Side-chain edits in a nanobody against an HPt domain-containing protein

The target is an HPt domain-containing protein from Rhodobacterales.

Target sequence: MNAGLSGKLLEIRGKFVNSLPERKERLIALHSKLTAGTCTANDMDELRFIVHKIHGLAGTLGFTTLGSFAASLELEVNATIEKGGYSNTFCDGVVTLIGHVQDAIDA

Starting nanobody, numbered sequentially rather than by an antibody scheme: QLQLVESGGGLVQAGGSMRLSCAASGSISNYLMGWHRQAPGKQRELVAAISKSGGLYDDSVKGRFTISRDNTKNTVYLQMNSLKVEDTAVYYCARLPLIVGGETYWGQGTQVTVSS

Predicted structure:
Amino acid sequence: MNAGLSGKLLEIRGKFVNSLPERKERLIALHSKLTAGTCTANDMDELRFIVHKIHGLAGTLGFTTLGSFAASLELEVNATIEKGGYSNTFCDGVVTLIGHVQDAIDA
Amino acid sequence: QLQLVESGGGLVQAGGSMRLSCAASGSISNYLMGWHRQAPGKQRELVAAISKSGGLYDDSVKGRFTISRDNTKNTVYLQMNSLKVEDTAVYYCARLPLIVGGETYWGQGTQVTVSS
Repeated sequence: MNAGLSGKLLEIRGKFVNSLPERKERLIALHSKLTAGTCTANDMDELRFIVHKIHGLAGTLGFTTLGSFAASLELEVNATIEKGGYSNTFCDGVVTLIGHVQDAIDA
Repeated sequence: QLQLVESGGGLVQAGGSMRLSCAASGSISNYLMGWHRQAPGKQRELVAAISKSGGLYDDSVKGRFTISRDNTKNTVYLQMNSLKVEDTAVYYCARLPLIVGGETYWGQGTQVTVSS
């Protein structure tokens, strides 16, 4: 067992989890804007950034459900930004991501 | 097919309280469950959702509404306190999918009317 590697991973995991409460609140606000049709390009870029950061680390840090969902949702966020439109299914996906984030906070 | 049946709606005066229930025909324990509402002329909006571990709330209802679940009864609840006329809507229970692009299951809705 590599104690130095385990220690670094634990530190990164702690920082990741500590970032989640603020990201949860931002995701809730972004979802409200999505539902209202008032998201700006900057809002969509923020959504992409949050989803990307979660995808980039969650799986490696043991949050497998969160990571897999974030990976799938990132594809939809990228497609939405490129084509300029989204469905109620996309908005529901953001709510589900928020739920997985909550589960990770409470893990 | 999963069925969701809401109950507990009705007429209530502003400042009052009401508790909604949502009975599911199958297991909900692994799912994010939600309460949404739709007022006349408005889009359906998220009110609250509950994950396996905790609730999350739209800013418009924080501190007034509480979502809870009883997985052994396959039931979700919405306790609504300090009700406002603006809370008047049809309230829908939802089970959100586990995968992106999966199906959201909706109940038929229960009317909540808040009078001044």

Every structure and binding outcome described here is a computational prediction, not a measurement.

The first design makes the edit A49V in the binder's CDR2, where alanine only grazes target V95. Does A49V strengthen binding to the target?

Prediction: No, binding gets much weaker. The binder can no longer be placed on the target with confidence, so there are no new contacts to inspect. A branched side chain may be too bulky here. The starting design remains the running best.

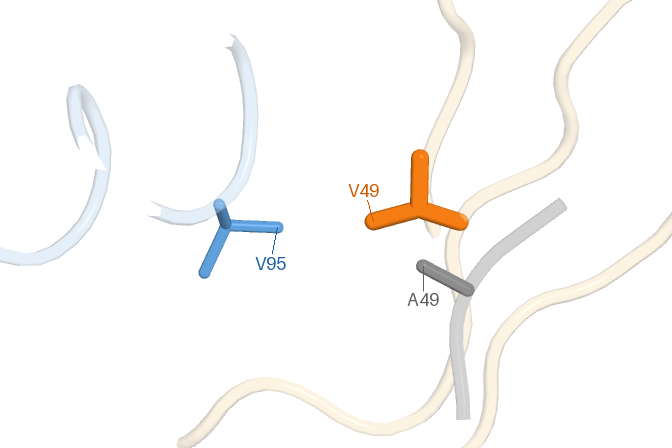
A49V beside target V95, with the old side chain in gray, the new one in orange and target residues in blue. Here and below, any dashes link polar atoms that lie close in one sampled model; some don't hold up in repeat predictions, and the text doesn't count them.

Binder K52, also in CDR2, rests against target D103 and hydrogen bonds to it through the backbone. What verdict describes the effect of K52E on binding?

Prediction: Decline. The drop is large, and no reliable complex emerges. Glutamate probably suffers from bringing a negative charge next to the acidic D103.

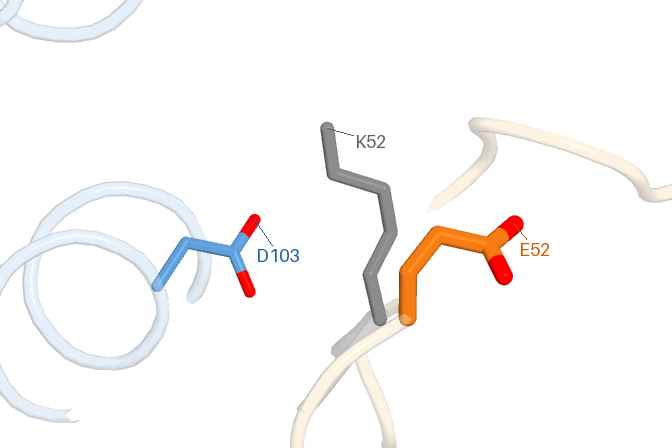
K52E with target D103.

Next door, binder S53 hydrogen bonds to target D103 and D106 and lies against the latter. Would S53T be a gain or a loss for binding?

Prediction: A gain. Threonine keeps the hydroxyl and the same contacts, so these do not explain the difference. Its extra methyl group may steady the loop. S53T is carried forward in the running best.

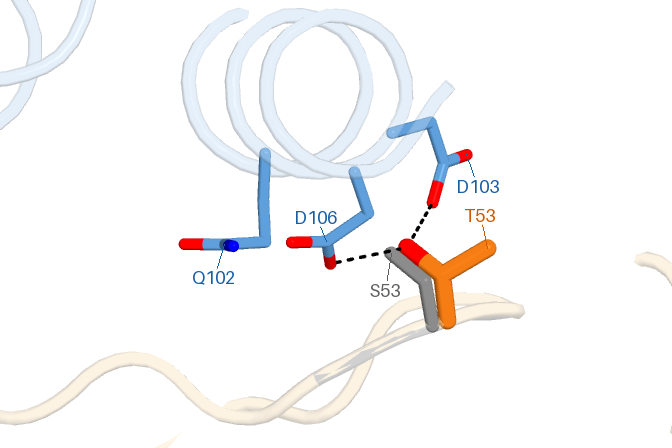
S53T with target Q102, D103 and D106.

In CDR3, binder L96 sits against target D92 and V95. Is the L96Y design a poorer binder than the running best?

Prediction: No, it is a far better binder. Tyrosine meets the same two residues, and its broad, flat ring plausibly covers this stretch of helix more fully. Although the hydrogen bond from binder D58 to target S32 disappears, L96Y joins S53T in the running best.

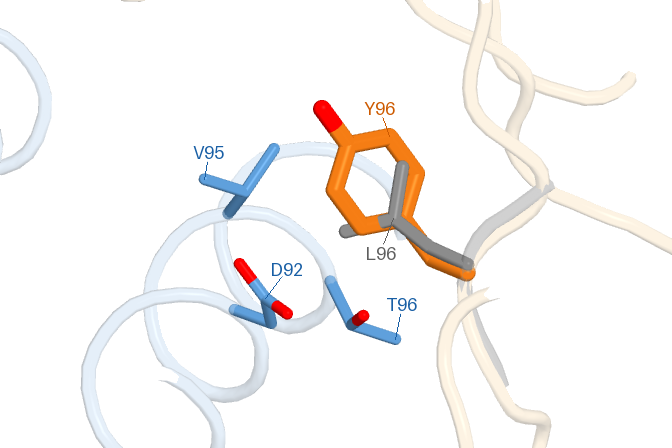
L96Y with target D92, V95 and T96.

The edit A49Y puts an aromatic ring in place of the CDR2 alanine that lightly touches target V95. Does it strengthen binding?

Prediction: No, binding gets much weaker, and the model finds no trustworthy arrangement of the two proteins. With valine and tyrosine both faring badly, the likely lesson is that this position has room only for a small side chain. Alanine stays.

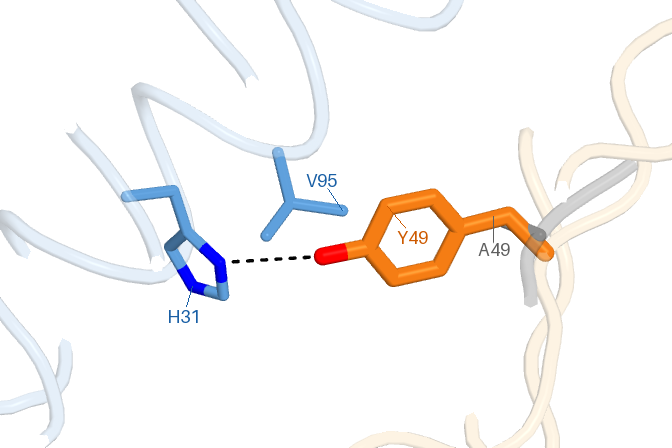
A49Y with target H31 and V95.

Binder Y57 in CDR2 makes only glancing contact with target I28. What does Y57D do to binding?

Prediction: Decline. It is a steep one, and the binder's placement becomes uncertain. So faint a contact hardly accounts for it. The ring may support the nanobody's own structure, or another acid may be unwelcome beside binder D58 and D59. The edit is dropped.

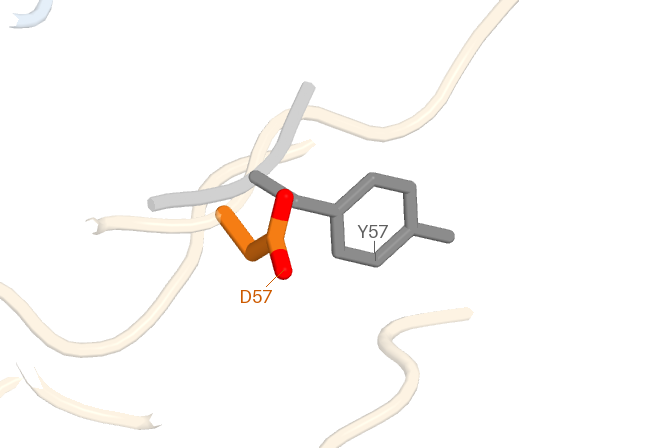
Y57D, with no target residue close enough to be drawn.

The edit Y96F removes the hydroxyl from the CDR3 tyrosine that lies against target D92 and V95. Would that be a gain or a loss for binding?

Prediction: Neither one. Phenylalanine keeps both contacts, which suggests that the ring matters and the hydroxyl adds little. The running best retains Y96.

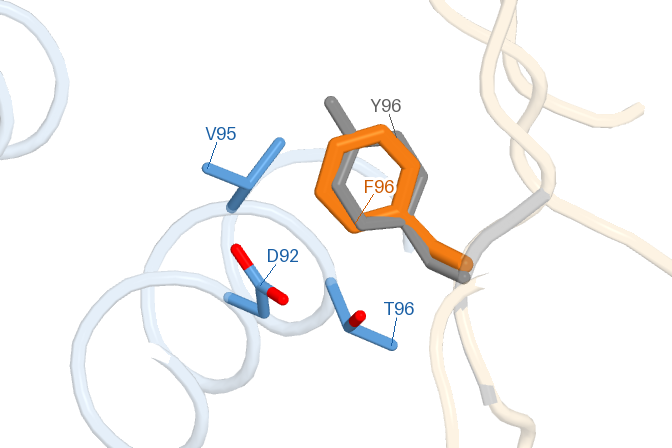
Y96F with target D92, V95 and T96.

In CDR1, binder L32 nestles against target V95, T96 and G99. Is the more polar L32Q design a poorer binder than the running best?

Prediction: No, an equivalent binder. Glutamine touches target T96 and G99 and hydrogen bonds to their backbone. Meanwhile, binder L46 loses its packing with target V95, as does binder K52 with target D103. The gains and losses seem to cancel, and L32 stays.

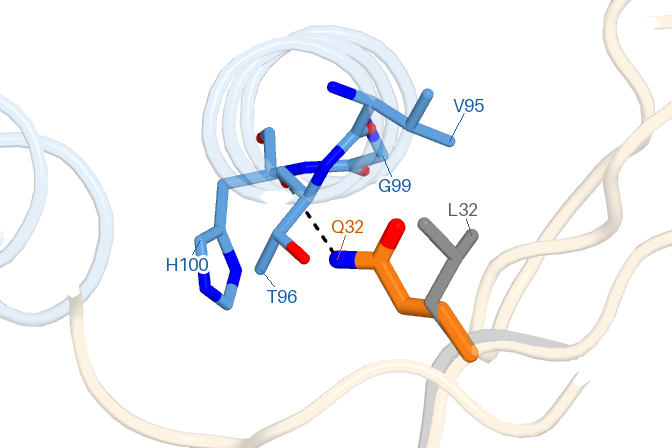
L32Q with target V95, T96, G99 and H100.

In the running best, L56 of CDR2 contacts two hydrophobic target residues, I28 and I98. Does L56F strengthen binding?

Prediction: Yes, it strengthens binding. Phenylalanine keeps both contacts and also reaches target V95 and G99. The larger nonpolar side chain appears to fill this patch more completely. The running best now carries S53T, L96Y and L56F.

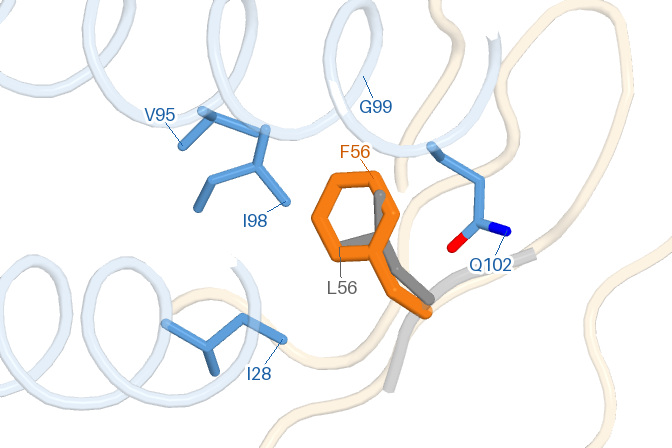
L56F with target I28, V95, I98, G99 and Q102.

Binder I99 in CDR3 just brushes target F69. What verdict sums up the effect of I99T on binding?

Prediction: None. The smaller, more polar threonine touches F69 just as lightly, so this side chain probably contributes little to the interface. The running best is unchanged.

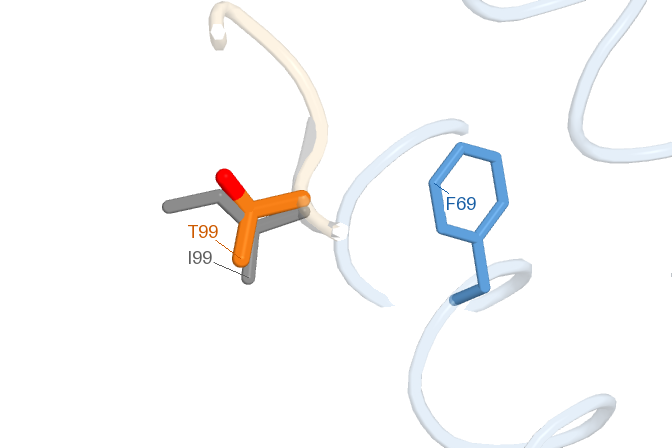
I99T with target F69.

Back in CDR2, binder F56 spans target I28, V95, I98 and G99. Would F56V, which keeps the position hydrophobic, be a gain or a loss for binding?

Prediction: A loss. Valine touches target K24, I98 and Q102 but gives up I28, V95 and G99, and binder Y96 no longer rests on target D92. Valine is probably too short to cover the patch, so F56 is kept.

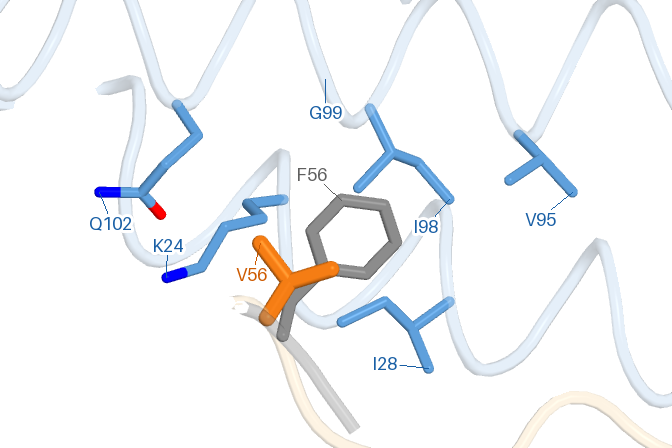
F56V with target K24, I28, V95, I98, G99 and Q102.

Binder G101 in CDR3 has only marginal contact with target T89, and G101R gives it a long, positively charged side chain. Is this design a poorer binder than the running best?

Prediction: No, an equivalent binder. Arginine forms a salt bridge with target E76, but the cost of ordering a flexible side chain and displacing water may offset the attraction. The edit is not carried forward.

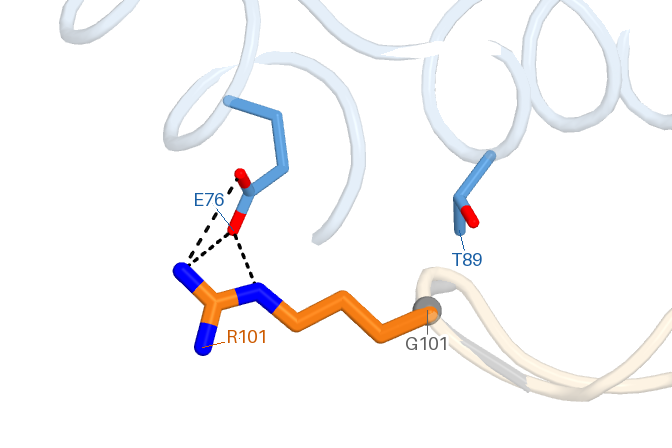
G101R with target E76 and T89.

Nearby in CDR3, binder L98 skims target F69. Does L98K strengthen binding?

Prediction: No, binding stays about the same. Lysine also scarcely reaches F69, and binder Y96 loses its packing against target D92 without evident cost. Position 98 of the binder may be exposed enough to accept a charge. The running best keeps leucine.

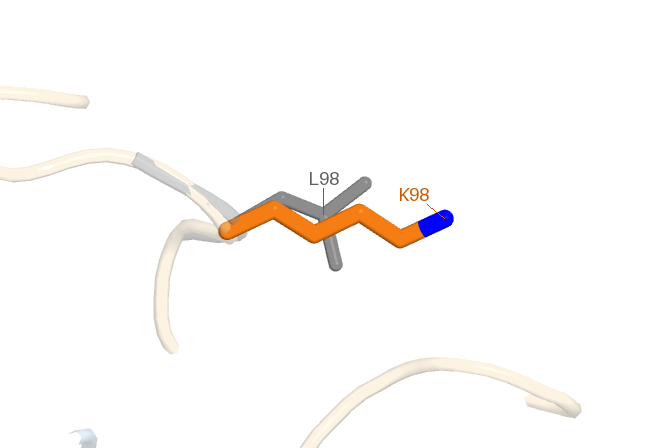
L98K, with no target residue near enough to be drawn.

The edit K52R replaces the CDR2 lysine that leans on target D103 and makes a backbone hydrogen bond to it. What is the consequence for binding?

Prediction: None. Arginine preserves the hydrogen bond and forms a salt bridge with D103. Taken with K52E, this suggests that either positive residue suits the site while a negative one does not. Lysine stays.

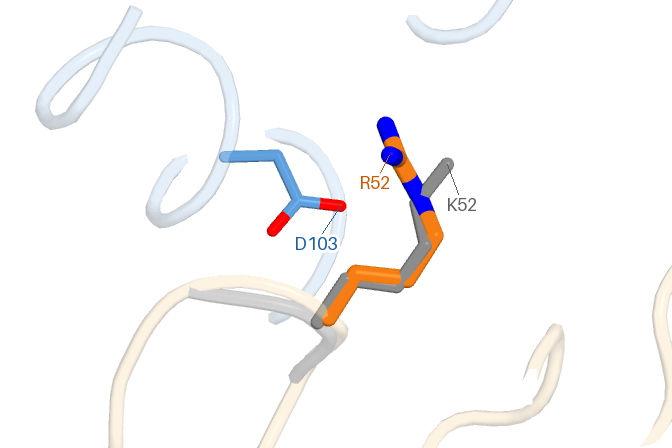
K52R with target D103.

The edit F56Y adds a hydroxyl to the CDR2 ring that sits among target I28, V95, I98 and G99. Would it be a gain or a loss for binding?

Prediction: A large loss. Tyrosine still contacts target I28, I98 and G99, and it hydrogen bonds to the backbone of V95 and G99. However, binder L32 loses its packing with target G99, and binder T53 its packing with target D103. Fitting a polar group into this snug patch may cost more than the new bonds return and nudge neighbors out of place. F56 remains.

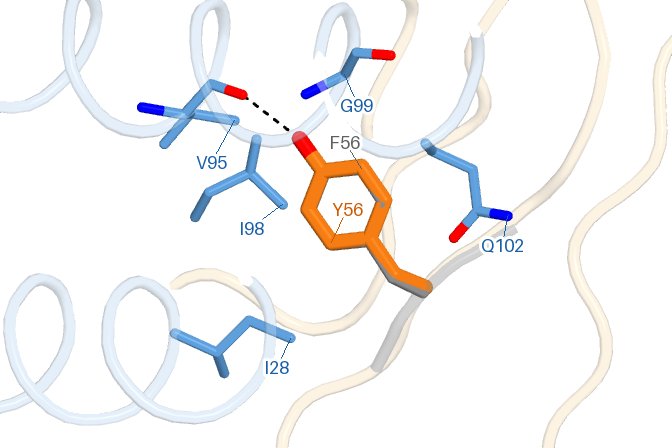
F56Y with target I28, V95, I98, G99 and Q102.

The edit Y96E puts glutamate in place of the CDR3 ring covering target D92 and V95. Is this design a poorer binder than the running best?

Prediction: Yes, a poorer binder. Glutamate still touches V95 but places its negative charge near D92. Binder P97 gains contact with target D92 and a backbone hydrogen bond to target T96, while target D103 loses its backbone hydrogen bond with binder K52 and its packing with binder T53. Charge repulsion and the missing ring are the likely causes, and Y96 is retained.

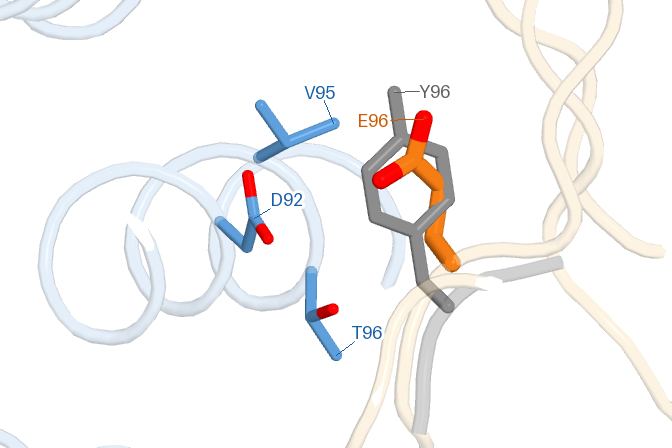
Y96E with target D92, V95 and T96.

The best design overall combines S53T, L56F and L96Y. It is predicted to bind far better than the starting design, and its interface is modelled with confidence.

Final sequence: QLQLVESGGGLVQAGGSMRLSCAASGSISNYLMGWHRQAPGKQRELVAAISKTGGFYDDSVKGRFTISRDNTKNTVYLQMNSLKVEDTAVYYCARYPLIVGGETYWGQGTQVTVSS

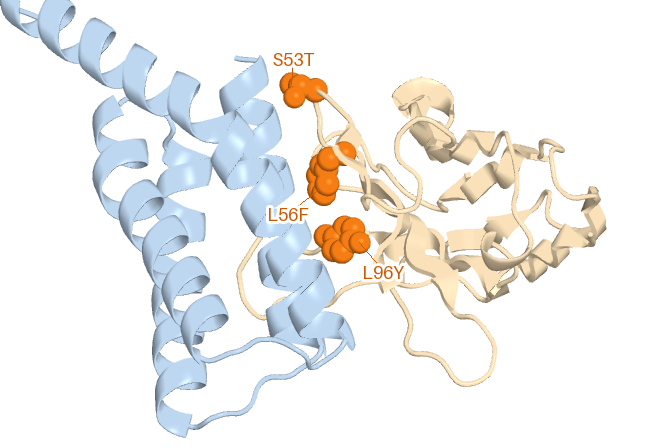
The whole final complex, with the target in pale blue, the binder in pale orange and the side chains from S53T, L56F and L96Y as orange spheres.

Against this target's helices, the predictions favor two aromatic side chains on the binder. Position 56 does best with phenylalanine, which covers target I28, V95, I98 and G99. Position 96 takes either tyrosine or phenylalanine against target D92 and V95. At the acidic target residues D103 and D106, they favor threonine at binder position 53, with lysine or arginine at 52.

The modelled interface also includes binder L46 against target H31 and V95, and binder V100 against target F69, S72 and L73. Binder S51 and T104 hydrogen bond to target D103 and D92 respectively, and binder K62 forms a salt bridge with target E25. No edit tests these five positions. Binder positions 32, 98, 99 and 101 tolerate the polar or charged replacements tried, without predicted benefit.

On the binder, the predictions argue against enlarging A49, replacing Y57 with aspartate, putting an acid at 52 or 96, and shrinking F56 or giving it a hydroxyl. Across these designs, they favor a well-fitted side chain over simply adding a hydrogen bond or salt bridge.